# Lab Notes: A Helical Minibinder Against an Acidic, Methionine-Centered Surface

The target is a phosphopantetheine-containing protein from Pseudonocardiaceae. Its binding site poses a mixed problem: a small greasy surface is ringed by acidic side chains, with two arginines at one edge. A binder has to bury nonpolar groups in the middle while matching charge around them. All structures and binding effects described here come from computation; none has been measured in a laboratory.

Target sequence: MTTTPLDPRRAREAVNEALLEIVPDADVASLGPDDELRQTLELDSMDFLAFARRLSESTGQPIDEYDYDRLTTVRACVDLLTSRR

Starting binder sequence: SRFERRWRAKERLLRELLAEHPDLRVAAEGFVDFVDERSAQVESPEELEELEEEVRVLSEAMLAIVRRFA

Predicted structure:
């Protein structure tokens, strides 16, 4: 299996799915692409780790501690996922 | 409640981490049991706020341990 960049639509879907795993009552449809995820959804550090792990698992892409600072908004998450090889 | 829904999401994460870090089983199960028992006893907004802070502190401690093994 080769690592292939996700198309942006699939990447957005993965982000939304991961967010709902962590915050089941999140209104992801109302979440703007530049809304700060941790602040808007009130994620603490464990919530954020859960989100990052779910996102990595669903996309097959490694996400580590150096990536966490980049996972600030839906747009930023999609950019990270679509720029990977 | 909002606290309870968010806590259940954290509990699911803790169970996943146990699969990867079985040496953390006692600490993680103790954490879950503590929160479940305390949340059943909360009777005021002040007690809920205190519990939420303790959960935040314990979550950070668990993460520090997991990061050493991840």
């Amino acid at each position: 299996m080769t690592t292939t960049p996700l198309d942006p639509r699939r990447a957005r879907e993965a982000v939304n799915e991961a967010l709902l795993e962590i915050v089941p009552d999140a209104d992801v449809a109302s979440l703007g692409p530049d809304d700060e995820l941790r602040q808007t959804l009130e994620l603490d550090s464990m919530d954020f780790l859960a989100f990052a792990r779910r996102l990595s698992e669903s996309t097959g892409q490694p996400i580590d501690e150096y990536d966490y600072d980049r996972l600030t908004t839906v747009r930023a998450c999609v950019d990270l996922l679509t720029s990977r090889r | 409640s909002r606290f309870e829904r968010r806590w259940r999401a954290k509990e699911r994460l803790l169970r996943e981490l146990l699969a990867e870090h079985p040496d953390l089983r006692v600490a993680a199960e103790g954490f879950v049991d503590f929160v479940d028992e305390r949340s059943a006893q909360v009777e005021s907004p002040e007690e809920l706020e205190e519990l939420e802070e303790e959960v935040r502190v314990l979550s950070e401690a668990m993460l520090a341990i997991v990061r050493r093994f991840a």

The target's Met46 sits at the center, with Leu49 and Ala50 nearby. Around them lie the target's acidic Asp25, Glu42, Asp44 and Asp47, and its basic Arg53 and Arg54. The 70-residue binder meets this surface with helices 1 and 3. In the starting model, binder Leu13, Leu14 and Leu63 cover Met46, binder Arg2, Arg6 and Lys10 face the acids, and binder Glu16 and Glu20 pair with Arg54 and Arg53. This design is the first parent, and each variant changes one residue of the current parent.

## Lys10 on helix 1, facing Asp44 and Asp47

Following Lys10 to Val, the target is predicted to be bound much worse than by the parent. In the parent, binder Lys10 forms salt bridges with the target's Asp44 and Asp47 and lies against Met46. The model finds no reliable placement for the Val variant. Val has no charge to offer the two acids, which probably accounts for the loss. The parent stays.

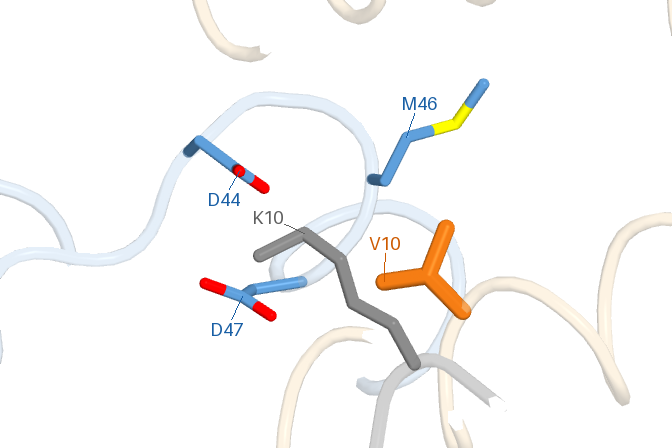
Close-up of Lys10 to Val, with the old side chain in gray, the new one in orange and the target's Asp44, Met46 and Asp47 in blue. Here and below, any dashes link polar atoms that lie close in one sampled model; the text follows the consensus of the predictions, so the two can differ.

Model output for Lys10 to Arg: impaired binding to the target. The positive charge is kept, yet the model again cannot settle on a trustworthy pose, so there are no new contacts to compare. Charge alone does not seem to be enough here; the larger Arg head group may fit less well than Lys. The parent is unchanged.

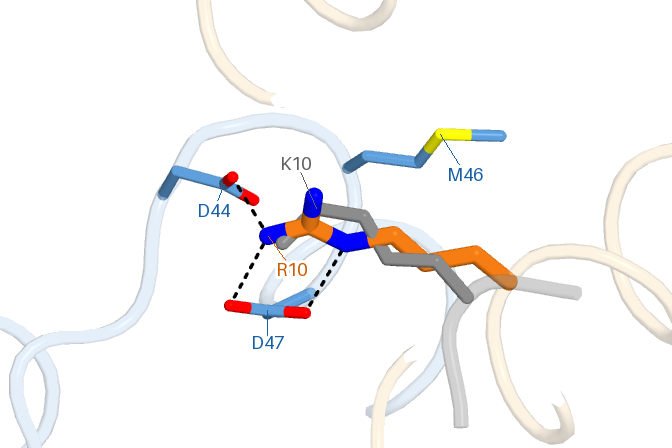
Close-up of Lys10 to Arg, with the target's Asp44, Met46 and Asp47.

## Position 13 on helix 1, over the Met46 surface

If this binder is edited by Leu13 to Met, it is expected to bind the target about as strongly. Binder Leu13 touches the target's Met46, Ala50 and Arg53. Met keeps all three and adds Leu49. One flexible nonpolar side chain replaces another of similar size, which is consistent with the small effect. The parent keeps Leu13.

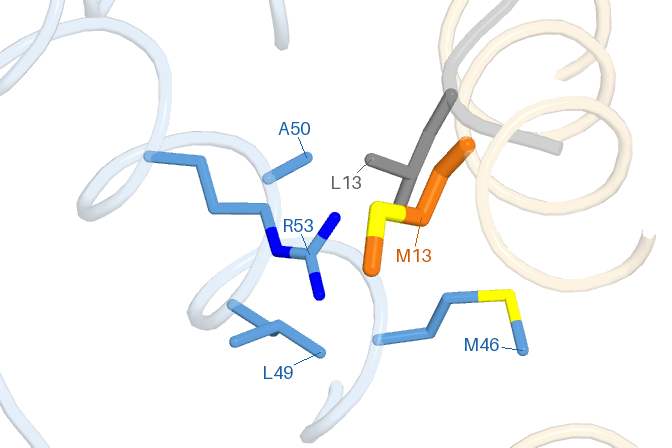
Close-up of Leu13 to Met, with the target's Met46, Leu49, Ala50 and Arg53.

Following Leu13 to Phe, the target is predicted to be bound much better than by the parent. Phe13 reaches the same four target residues that Met reached, so the list of contacts does not separate the two. The aromatic ring is the likely difference, offering a broad nonpolar face to this surface. Binder Met62, on helix 3, also now rests on Met46. The Phe13 design becomes the parent.

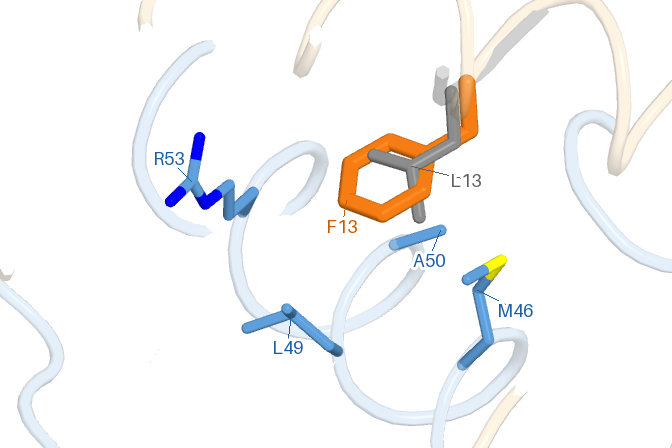
Close-up of Leu13 to Phe, with the target's Met46, Leu49, Ala50 and Arg53.

## The helix ends and the acidic loops

Model output for Arg6 to Glu: impaired binding to the target. In the parent, binder Arg6 on helix 1 lies against the target's Val23, hydrogen-bonds to the backbone of Leu41 and Glu42, and forms a salt bridge with Asp47. Glu6 keeps only marginal contact with Val23 and Pro24. Reversing the charge beside an acidic patch is a plausible cause. The parent keeps Arg6.

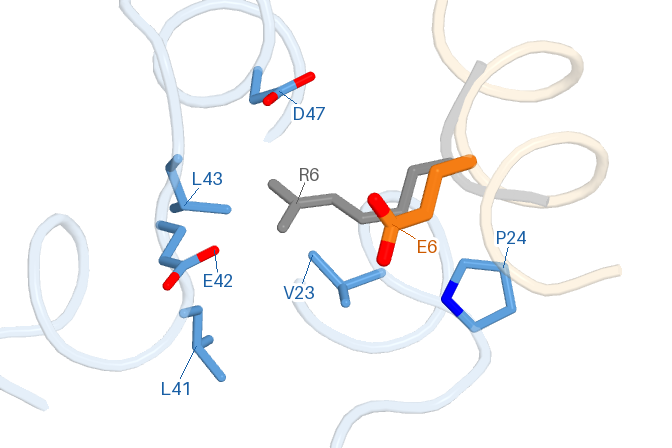
Close-up of Arg6 to Glu, with the target's Val23, Pro24, Leu41, Glu42, Leu43 and Asp47.

If this binder is edited by Phe69 to Tyr, it is expected to bind the target about as strongly. Position 69 is near the end of helix 3 and has no lasting contact with the target in either form. An added hydroxyl group there has nothing on the target to meet, in keeping with the flat result. The parent keeps Phe69.

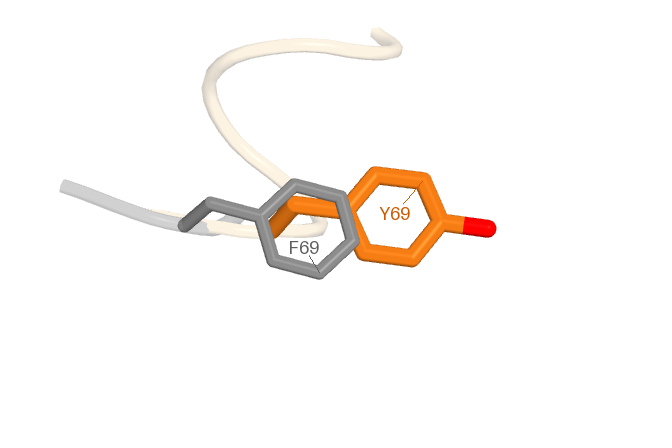
Close-up of Phe69 to Tyr, where no target residue is close enough to be drawn.

Following Arg2 to Glu, the target is predicted to be bound better than by the parent. In the current parent, binder Arg2, at the start of helix 1, makes only slight contact with the target's Asp25, Leu41 and Glu42. Glu2 lies against Asp25, an acid beside an acid, which would normally be unfavorable. The contacts do not explain the gain. The variant is carried forward as the parent, now with Glu2 and Phe13.

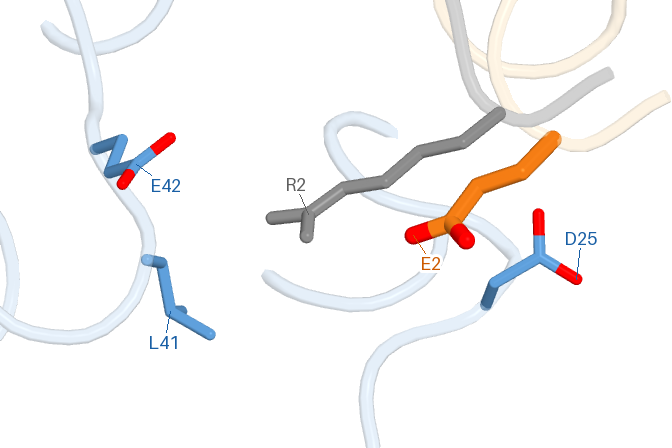
Close-up of Arg2 to Glu, with the target's Asp25, Leu41 and Glu42.

Model output for Lys10 to Tyr: strongly impaired binding to the target. Binder Lys10 still bridges the target's Asp44 and Asp47 and touches Met46 in this parent. With Tyr10, no dependable pose emerges. Tyr could offer a ring to Met46 but no positive charge to the acids, and that missing charge is the probable problem, as it is for Val. The parent keeps Lys10.

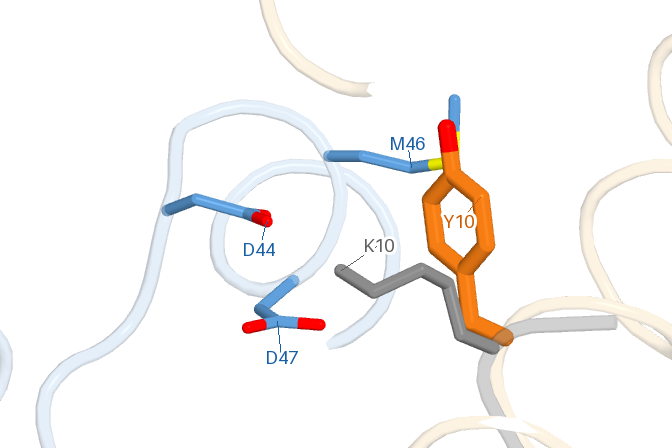
Close-up of Lys10 to Tyr, laid onto the earlier design's pose, with the target's Asp44, Met46 and Asp47.

If this binder is edited by Arg6 to Leu, it is expected to bind the target far less strongly. Leu cannot replace Arg6's hydrogen bonds to the backbone of Leu41 and Glu42 or its salt bridge with Asp47, and the model loses confidence in the pose. Loss of a positively charged, hydrogen-bonding side chain fits both this result and that of Glu6, though not why Leu ranks so low. The parent keeps Arg6.

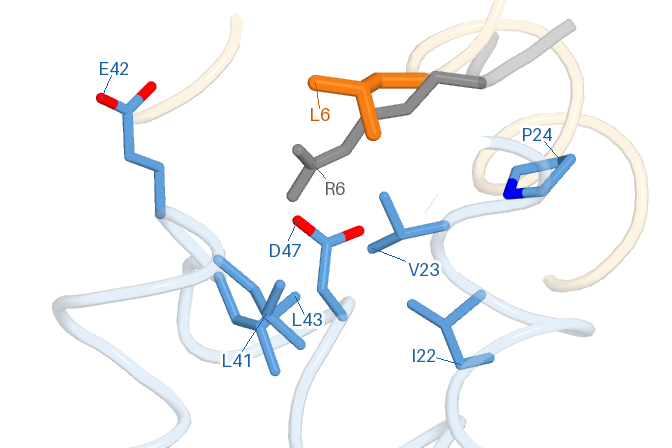
Close-up of Arg6 to Leu, with the target's Ile22, Val23, Pro24, Leu41, Glu42, Leu43 and Asp47.

## Helix 3 beside Ser45 and Met46

Following Leu63 to His, the target is predicted to be bound better than by the parent. Both side chains lie against the target's Ser45 and Met46. His is the more polar, and may suit a spot shared by a serine and a methionine. Nearby, binder Ser59 gains contact with Asp44, Glu60 with Ser45 and Val66 with Met46, while Lys10 no longer touches Met46. How much each shift matters is unclear. The parent now carries Glu2, Phe13 and His63.

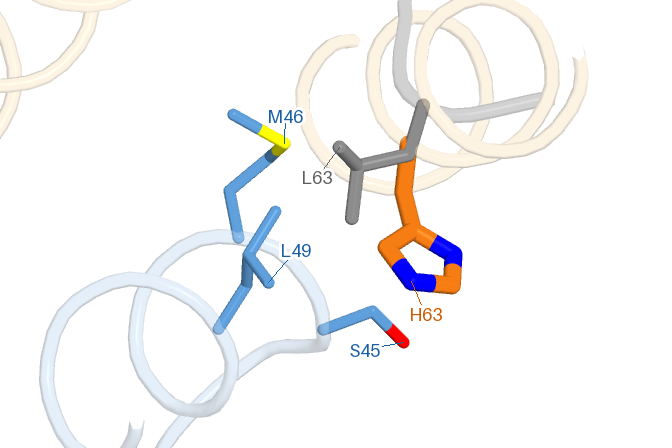
Close-up of Leu63 to His, with the target's Ser45, Met46 and Leu49.

Model output for Glu60 to Ala: impaired binding to the target. Binder Glu60 hydrogen-bonds to both the side chain and the backbone of the target's Ser45 and lies against it. Ala60 makes only fleeting contact, and binder Val66 loses its hold on Met46. The missing hydrogen bonds are the likely cost. The parent keeps Glu60.

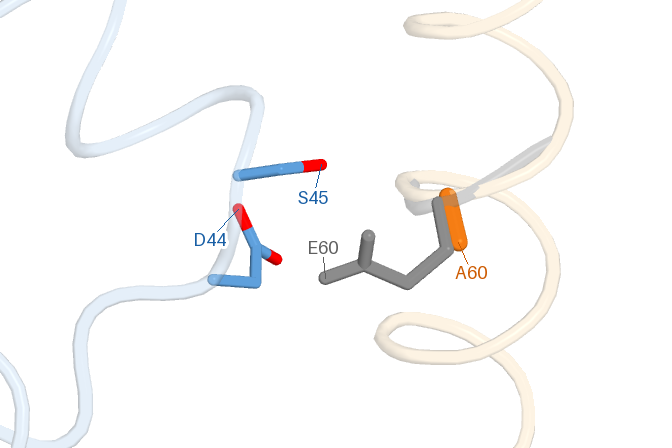
Close-up of Glu60 to Ala, with the target's Asp44 and Ser45.

If this binder is edited by Arg56 to Ala, it is expected to bind the target about as strongly. Binder Arg56, on helix 3, only grazes the target's Asp44, and Ala56 does the same. Despite the opposite charges, the model shows no salt bridge here to lose. The parent keeps Arg56.

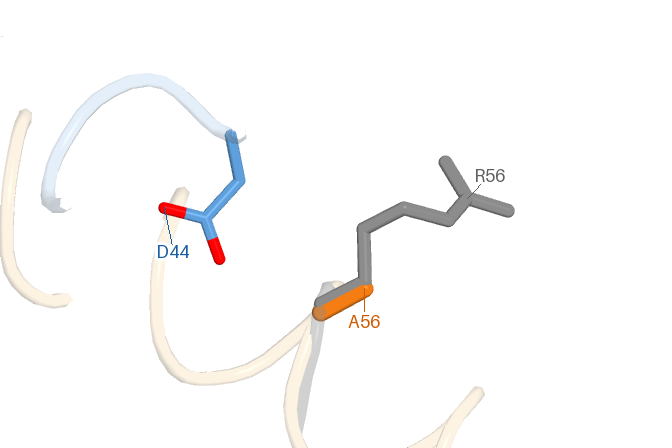
Close-up of Arg56 to Ala, with the target's Asp44.

Following Glu60 to Val, the target is predicted to be bound much worse than by the parent. As with Ala60, the hydrogen bonds to Ser45 vanish, little contact remains, and Val66 leaves Met46. Val is bulkier than Ala but equally unable to hydrogen-bond through its side chain, so added nonpolar bulk appears to be no substitute. The parent keeps Glu60.

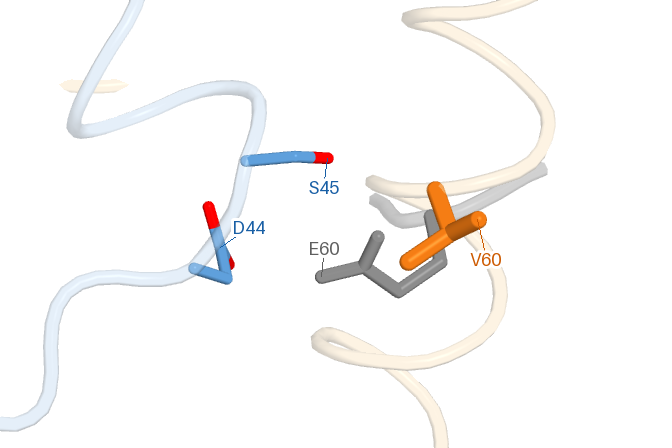
Close-up of Glu60 to Val, with the target's Asp44 and Ser45.

## Outlying positions and the Met62 contact

Model output for Glu54 to Gln: essentially unaltered binding to the target. Position 54, on helix 3, has no steady contact with the target before or after. Removing a charge this far from the interface would be expected to matter little. The parent keeps Glu54.

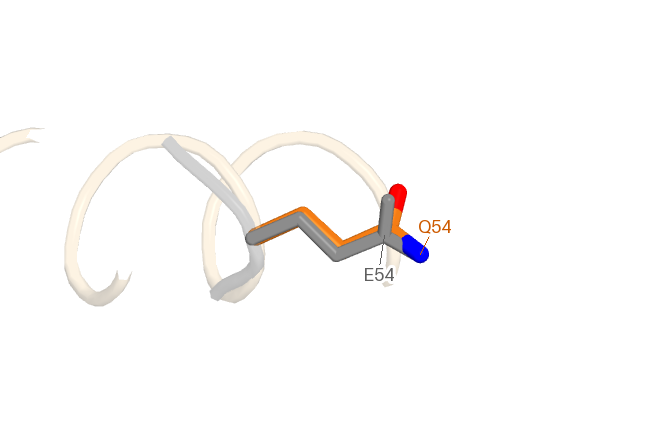
Close-up of Glu54 to Gln, where no target residue is close enough to be drawn.

If this binder is edited by Glu43 to Arg, it is expected to bind the target about as strongly. Position 43 lies in a binder loop, and neither side chain engages the target steadily. Even a full charge reversal has little to act on here. The parent keeps Glu43.

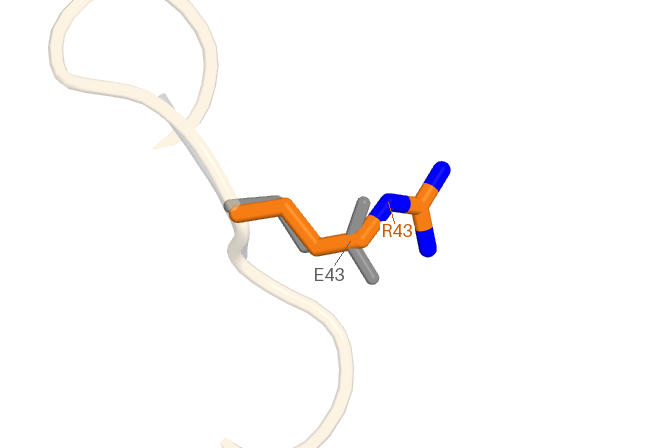
Close-up of Glu43 to Arg, where no target residue is close enough to be drawn.

Following Met62 to Gln, the target is predicted to be bound much worse than by the parent. Gln62 still touches the target's Met46, and binder Leu14 gains contact with it too, so the contact count hides the problem. A plausible reason is polarity: Gln puts an amide against a nonpolar side chain. The parent keeps Met62.

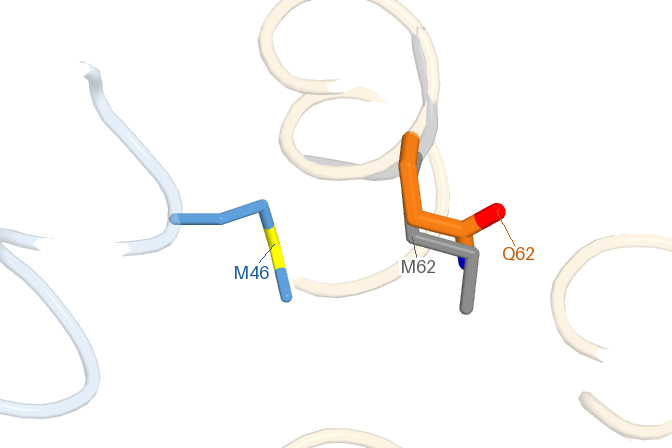
Close-up of Met62 to Gln, with the target's Met46.

## The assembled interface

The best design carries Arg2 to Glu, Leu13 to Phe and Leu63 to His, and is predicted to bind far better than the starting design.

Final binder sequence: SEFERRWRAKERFLRELLAEHPDLRVAAEGFVDFVDERSAQVESPEELEELEEEVRVLSEAMHAIVRRFA

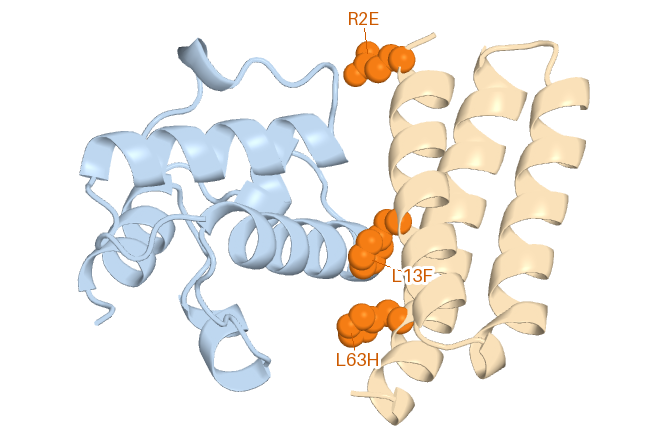
The whole final complex, with the target in pale blue, the binder in pale orange and the side chains that differ from the start as orange spheres.

## What this target wants from a binder

The predictions favor a nonpolar center with carefully placed charge around it. Over the target's Met46, Leu49 and Ala50, position 13 favors aromatic Phe over Leu or Met, and position 62 favors Met over polar Gln. At position 63, His is preferred to Leu, though neighboring contacts shift with it and no other residue is tried.

Facing the target's acids, position 10 calls for Lys specifically: Arg is predicted to be worse, and uncharged Val and Tyr much worse. Position 6 needs Arg, which serves both Asp47 and the backbone of Leu41 and Glu42; neither Glu nor Leu replaces it. Position 60 needs Glu for its hydrogen bonds to Ser45, which Ala and Val cannot make.

Glu at position 2 is favored over Arg for reasons the contacts leave open, so it is no license to place acids near Asp25 in general. Binder Glu16 and Glu20 pair with the target's Arg54 and Arg53 in the final model, a sensible charge match that no variant tests. What to avoid is clearer: uncharged side chains at positions 6 and 10, nonpolar ones at 60, and a polar amide at 62. Changes at positions 43, 54, 56 and 69, which touch the target slightly or not at all, are predicted to make little difference.